# A nanobody against a bacterial putative monooxygenase

The most distinctive residue at this site is a glycine within a helix. With no side chain, it leaves room for a binder to lie close to the backbone. It belongs to a bacterial putative monooxygenase, and the binder is a nanobody.

Target: MSLTIVASFQAHPGKGDALQEVLRGLIAPTLAEDGCVQYDLHRNNSDPDHFLFYETWETRPLWRDHAASDHIAAFGALKDELVAEMVVHEMSRVD

Starting nanobody: QVQLQESGGGLVQPGGSLRLSCAASGTTLSTNAVGWYRQAPGKERELVASIFFNGATVYAESVEGRFTISRDNVKNTLYLQMNSLKPEDTAMYYCRDYKTDSWGQGTQVTVSS

A model of the two together, with the target as the first chain:
Amino acid sequence: MSLTIVASFQAHPGKGDALQEVLRGLIAPTLAEDGCVQYDLHRNNSDPDHFLFYETWETRPLWRDHAASDHIAAFGALKDELVAEMVVHEMSRVD
Amino acid sequence: QVQLQESGGGLVQPGGSLRLSCAASGTTLSTNAVGWYRQAPGKERELVASIFFNGATVYAESVEGRFTISRDNVKNTLYLQMNSLKPEDTAMYYCRDYKTDSWGQGTQVTVSS
Repeated sequence: MSLTIVASFQAHPGKGDALQEVLRGLIAPTLAEDGCVQYDLHRNNSDPDHFLFYETWETRPLWRDHAASDHIAAFGALKDELVAEMVVHEMSRVD
Repeated sequence: QVQLQESGGGLVQPGGSLRLSCAASGTTLSTNAVGWYRQAPGKERELVASIFFNGATVYAESVEGRFTISRDNVKNTLYLQMNSLKPEDTAMYYCRDYKTDSWGQGTQVTVSS
């Protein structure tokens, strides 16, 4: 059963451009992971410090492997400096 | 085995400059996510600057505009150029390779009259 992830990131004030480039750096390594179907980064047109990843994964275990990846760990080391609030929603598509 | 060796620390007057180096073996710093941290006496270790996989740089607010992180692909060396140094920059400075979660031994920076 496929999994949809909606991950929302609010940058600290003035850190939006830095956060964008770090999040952009996650795209290529994540798309190379087993089970990654979609990994789309968006920036809020009304709040330049707010970002969203829209993700589709083949399975929840493969998404859990992603969460433990080296590139996510590297992002984690920068999160306190860049991110004021992060919210992750695990969802299922409704046909 | 990953080894990271910092150098370039020292005693400097306020307003002065230093350039720190971190030489690496057993890992490739030029394409990794890597960074500089510092720890002042009695405080927790804090991020100073990082270069991410795609070349994006991140700076602590307290050093932005004064410090510049860079790396040399040929020498496999990470640098921190520190300008306009202040007494609050006094700390032990460490380099970190995020891929292997490896740290150097540190180099002391002391900013004092």

Numbering runs sequentially along each chain, without an antibody scheme. Nothing here has been tested in the lab, so all structures and binding effects are computed predictions.

That glycine is the target's G25. It shares a helical stretch with E21, V22 and L26, while a second stretch supplies H71, A74, F75, A77, L78, E81 and L82. Every substitution below is in the nanobody, and each mutant is built on and compared with the running best, initially the starting design.

## Y98K

Y98, in CDR3, rests against the target's A74 and A77. Lysine here is predicted to weaken binding sharply, and the mutant has no reliable docked position. Alanines offer nothing to pair with a charge, which probably makes lysine a poor replacement for the ring.

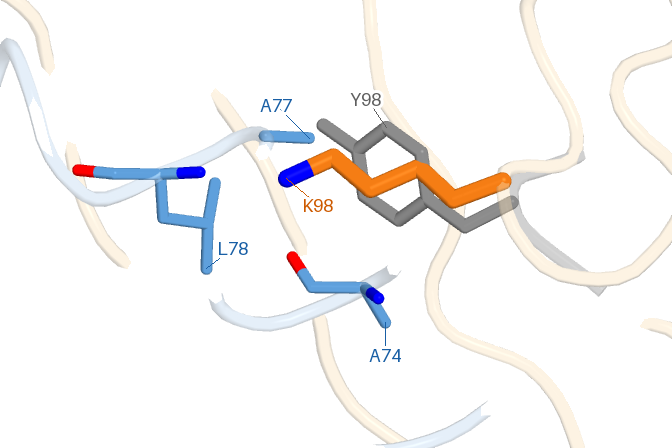
Y98K overlaid on the earlier pose near A74, A77 and L78, with the old side chain gray, the new one orange and target residues blue. Only one of the repeated predictions is pictured each time, with dashes for its possible hydrogen bonds; the text counts only contacts that most of the models share.

## Y98V

Valine now replaces the same tyrosine over the target's A74 and A77. Predicted binding is essentially unchanged, so Y98 stays. Valine reaches both alanines, although the nanobody's L47 loses touch with the target's L78. A small nonpolar group seems sufficient for this patch.

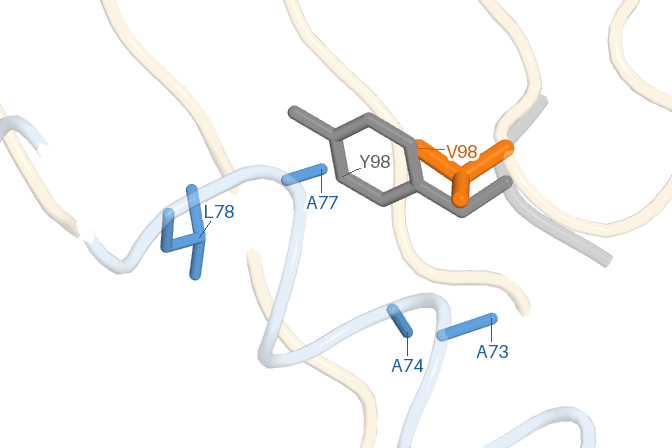
Y98V beside the target's A73, A74, A77 and L78.

## V58I, Y98F and K99R

V58, in CDR2, lies against the target's E81 and L82, Y98 covers the alanines, and K99 just grazes the target's D70. Together these substitutions are predicted to weaken binding greatly. No dependable pose emerges, and although each looks conservative, the blame cannot be divided among them.

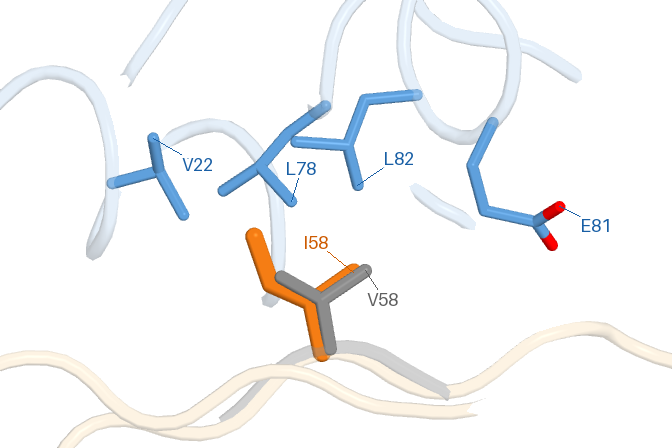
V58I overlaid on the earlier pose, with the target's V22, L78, E81 and L82.

## F52S

F52, in CDR2, spans both helical stretches, touching the target's V22, G25, L26, A74, F75 and L78. With serine, a steep weakening of binding is predicted, and the placement becomes uncertain. A small polar side chain presumably leaves this hydrophobic hollow unfilled.

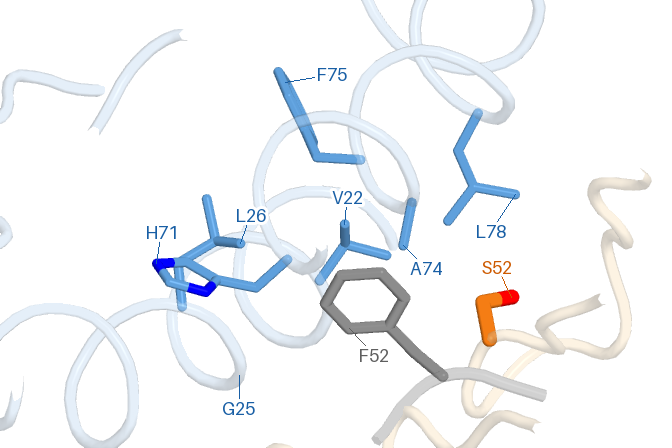
F52S among the target's V22, G25, L26, H71, A74, F75 and L78.

## S50T

The nanobody's S50 sits against the target's L78, and threonine adds one methyl group. That is predicted to weaken binding severely, leaving no trustworthy pose. There may be no room for a branch so close to the leucine.

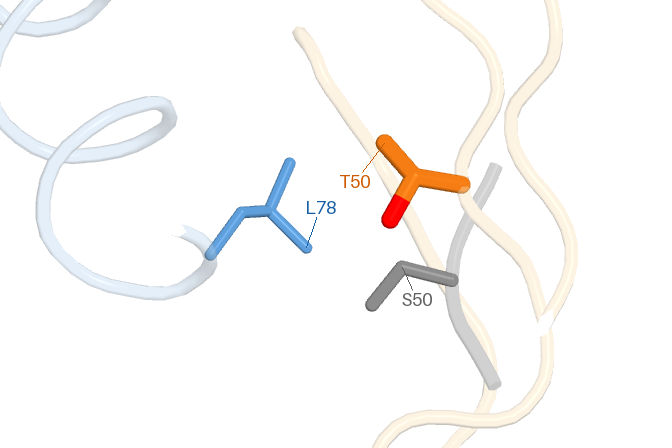
S50T next to the target's L78.

## F52I

Isoleucine replaces the ring that bridges the target's V22, G25 and L26 to A74, F75 and L78. Predicted binding weakens greatly. I52 keeps only V22. Elsewhere, the nanobody's K99 settles against D70 and its Y59 loses a backbone hydrogen bond to the target's K15. Hydrophobicity alone seems insufficient, since this shorter, branched side chain fails to span the hollow.

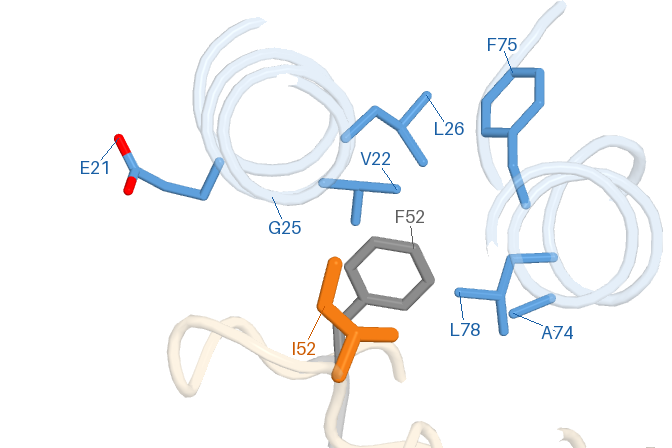
F52I with the target's E21, V22, G25, L26, A74, F75 and L78.

## A33P, F52L and Y59F

A33, in CDR1, brushes the target's A74, F52 occupies the hollow, and Y59 bonds to the target's K15 through its backbone. The combination is predicted to weaken binding heavily and yields no credible pose. Losing the ring at 52 is a plausible cause, but proline could also distort CDR1, and neither is isolated.

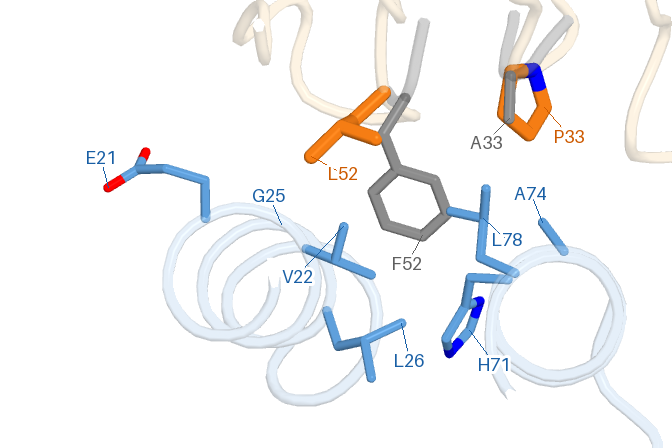
F52L and A33P near the target's E21, V22, G25, L26, H71, A74 and L78.

## F52Y

Tyrosine adds a hydroxyl to the ring lying among the target's V22, L26, F75 and L78. The prediction is much weaker binding, with no settled pose. The hydroxyl may point into nonpolar surroundings without finding a hydrogen-bond partner.

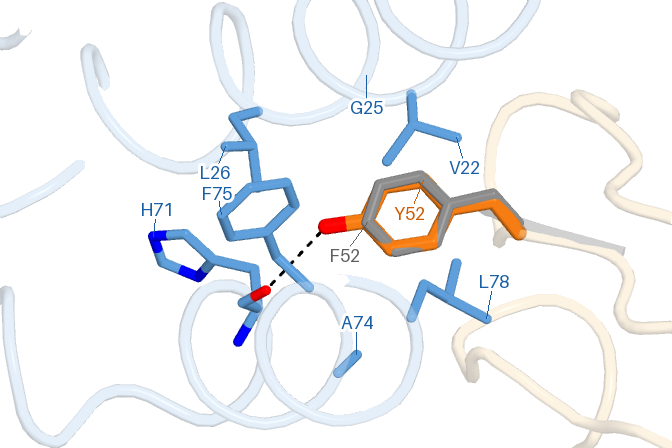
F52Y surrounded by the target's V22, G25, L26, H71, A74, F75 and L78.

## F52V, N54S and V58W

Besides F52 in the hollow, this mutant changes N54, which bonds to the backbone of the target's E21 and touches G25, and V58, which meets E81 and L82. Binding is predicted to weaken drastically, and the complex cannot be placed reliably. An underfilled hollow, a lost hydrogen bond or crowding at 58 could each contribute.

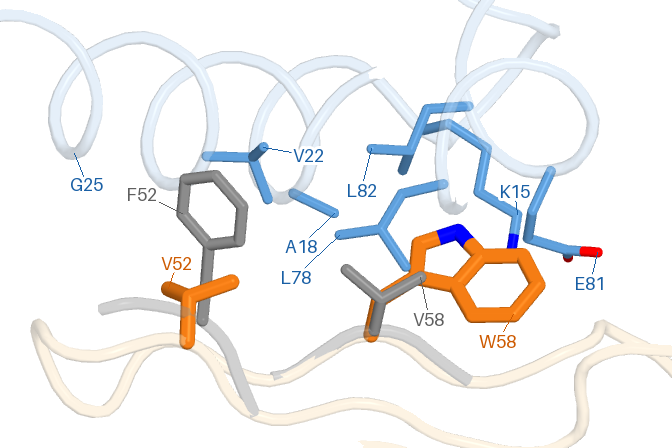
F52V and V58W overlaid on the earlier pose, with the target's K15, A18, V22, G25, L78, E81 and L82.

## F53M

F53, in CDR2, leans on the target's H71 and A74. Methionine is predicted to strengthen binding, and this mutant becomes the running best. M53 keeps H71 but gives up A74, while the nanobody's L47 loses L78. The contacts do not explain the gain, though a flexible chain may fit this edge more easily than a rigid ring.

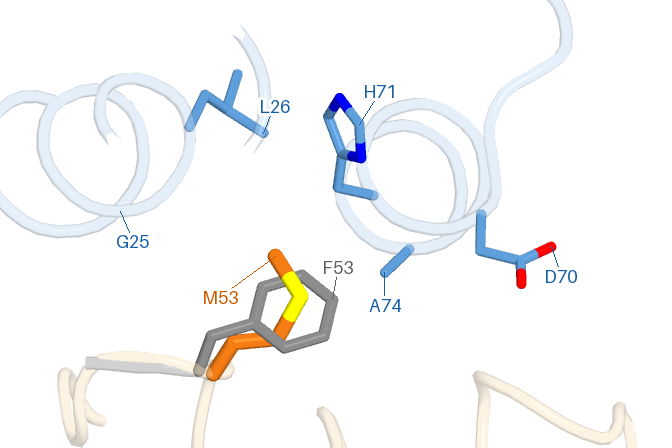
F53M beside the target's G25, L26, D70, H71 and A74.

## F52W

With M53 in place, tryptophan replaces the phenylalanine touching the target's V22, G25, L26, A74, F75 and L78. This is predicted to weaken binding, so F52 stays. W52 retains all but G25 and adds a hydrogen bond to the V22 backbone. The larger ring may carry a fitting cost in these surroundings that the bond does not repay.

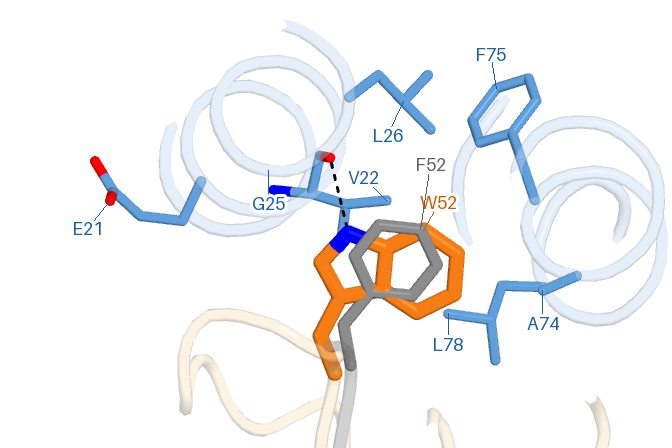
F52W with the target's E21, V22, G25, L26, A74, F75 and L78.

## V58I

V58, against the target's E81 and L82, grows by one carbon. Predicted binding weakens, and the running best is unchanged. I58 keeps L82 and trades E81 for V22 and L78, while the nanobody's Y59 loses its bond to K15. The added bulk may nudge this end of CDR2 out of position.

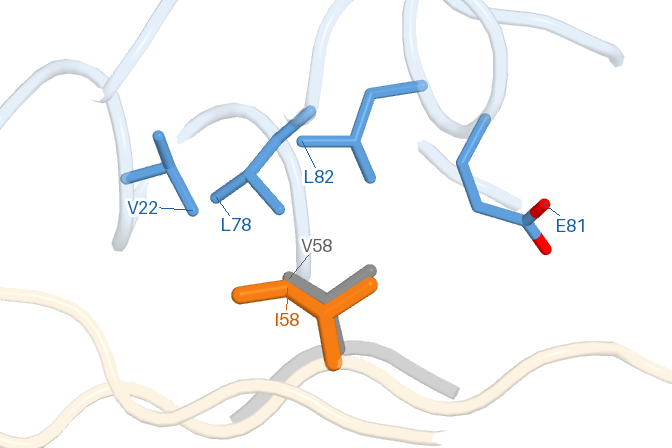
V58I near the target's V22, L78, E81 and L82.

## L29A, F52W and V58I

L29, in CDR1, has no consistent target contact, F52 sits in the hollow, and V58 meets the target's E81 and L82. Changing all three is predicted to strengthen binding, giving a new running best that also carries M53.

W52 bonds to the V22 backbone and lies against V22, A74, F75 and L78. I58 only skims A18, V22, L78 and L82, and A29 stays out of the interface. The nanobody's Y59 loses K15, but its M53 gains G25, and its R96 now rests on A77 and bonds to that residue's backbone.

F52W and V58I are each predicted to weaken binding alone, so they may complement each other in a slightly shifted pose. L29A could also contribute indirectly, and its share is unknown.

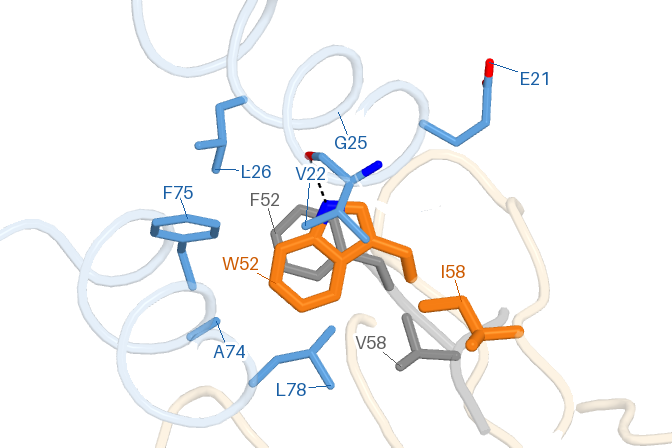
F52W and V58I with the target's E21, V22, G25, L26, A74, F75 and L78.

## R96S

R96, in CDR3, lies on the target's A77 and hydrogen-bonds to its backbone. Shortening it to serine is predicted to weaken binding markedly, and no reliable pose remains. Serine is probably too short to supply either interaction.

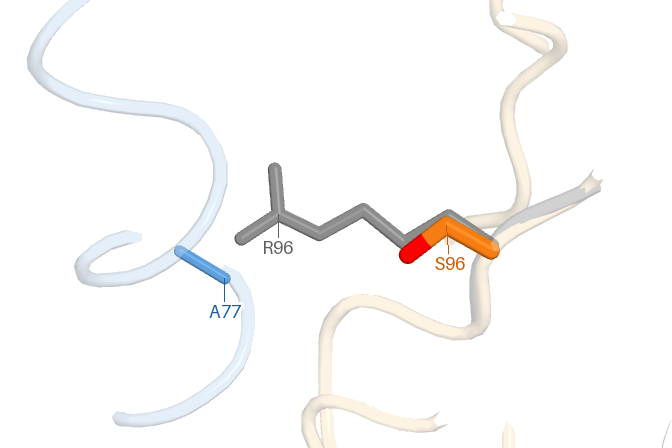
R96S overlaid on the earlier pose beside the target's A77.

## I58V

This substitution restores valine where I58 lightly touches the target's A18, V22, L78 and L82. A large loss of binding strength is predicted, so I58 stays. V58 touches only L82, and the nanobody's R96 no longer rests on A77. Isoleucine therefore matters alongside W52 and A29, perhaps by steadying the pose, even though valine is preferred alongside F52 and L29.

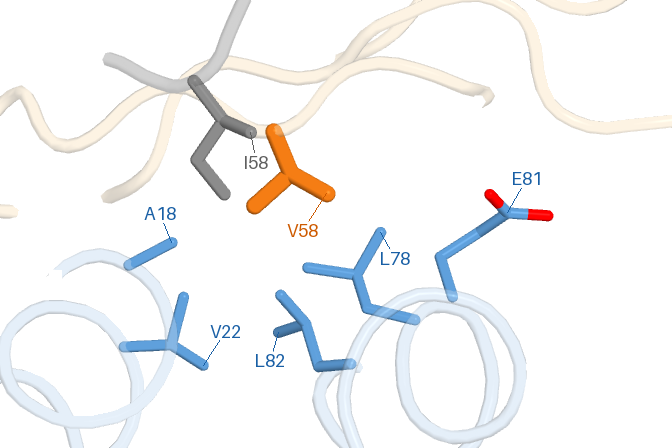
I58V near the target's A18, V22, L78, E81 and L82.

## K99V

K99, in CDR3, now lies against the target's D70. Valine is predicted to strengthen binding, and the substitution is carried forward. V99 keeps the D70 contact. The lysine shows no salt bridge despite the neighboring acid, so a compact side chain may offer similar packing with less flexibility to lose.

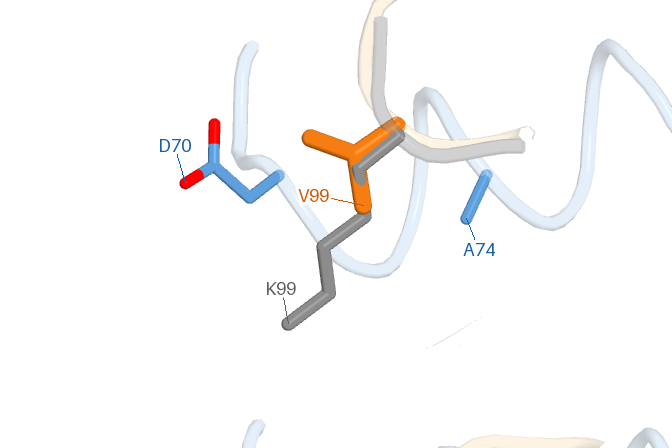
K99V beside the target's D70 and A74.

## The combined design: L29A, F52W, F53M, V58I and K99V

The overall best carries these five substitutions. It is predicted to bind much more strongly than the starting nanobody, and its interface is modelled with confidence.

Final nanobody: QVQLQESGGGLVQPGGSLRLSCAASGTTASTNAVGWYRQAPGKERELVASIWMNGATIYAESVEGRFTISRDNVKNTLYLQMNSLKPEDTAMYYCRDYVTDSWGQGTQVTVSS

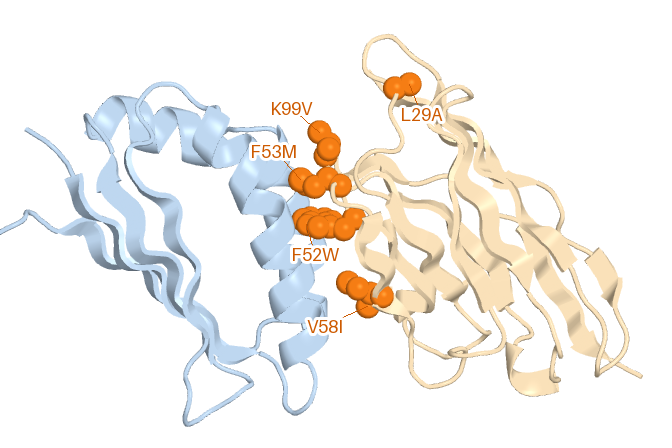
The whole final complex, with the target pale blue, the nanobody pale orange and side chains that differ from the start as orange spheres.

## What this target wants

The predictions favor a large aromatic at nanobody position 52, filling the hollow formed by the target's V22, A74, F75 and L78. Phenylalanine suits the starting context, whereas tryptophan, with its bond to the V22 backbone, is favored in company with I58 and A29. Positions 52 and 58 are best judged together.

Around that core, the favored design places flexible M53 over the target's G25, L26 and H71, and keeps N54 bonded to the E21 backbone. In CDR3, it uses the long R96 to reach the A77 backbone, an uncharged residue with nonpolar surface at 98 to cover A74 and A77, and compact V99 against D70.

The predictions argue against serine, isoleucine or tyrosine at 52, threonine at 50, lysine at 98, serine at 96, and a return to valine at 58 once W52 and A29 are present. Overall, they favor close nonpolar packing and hydrogen bonds to the target's backbone.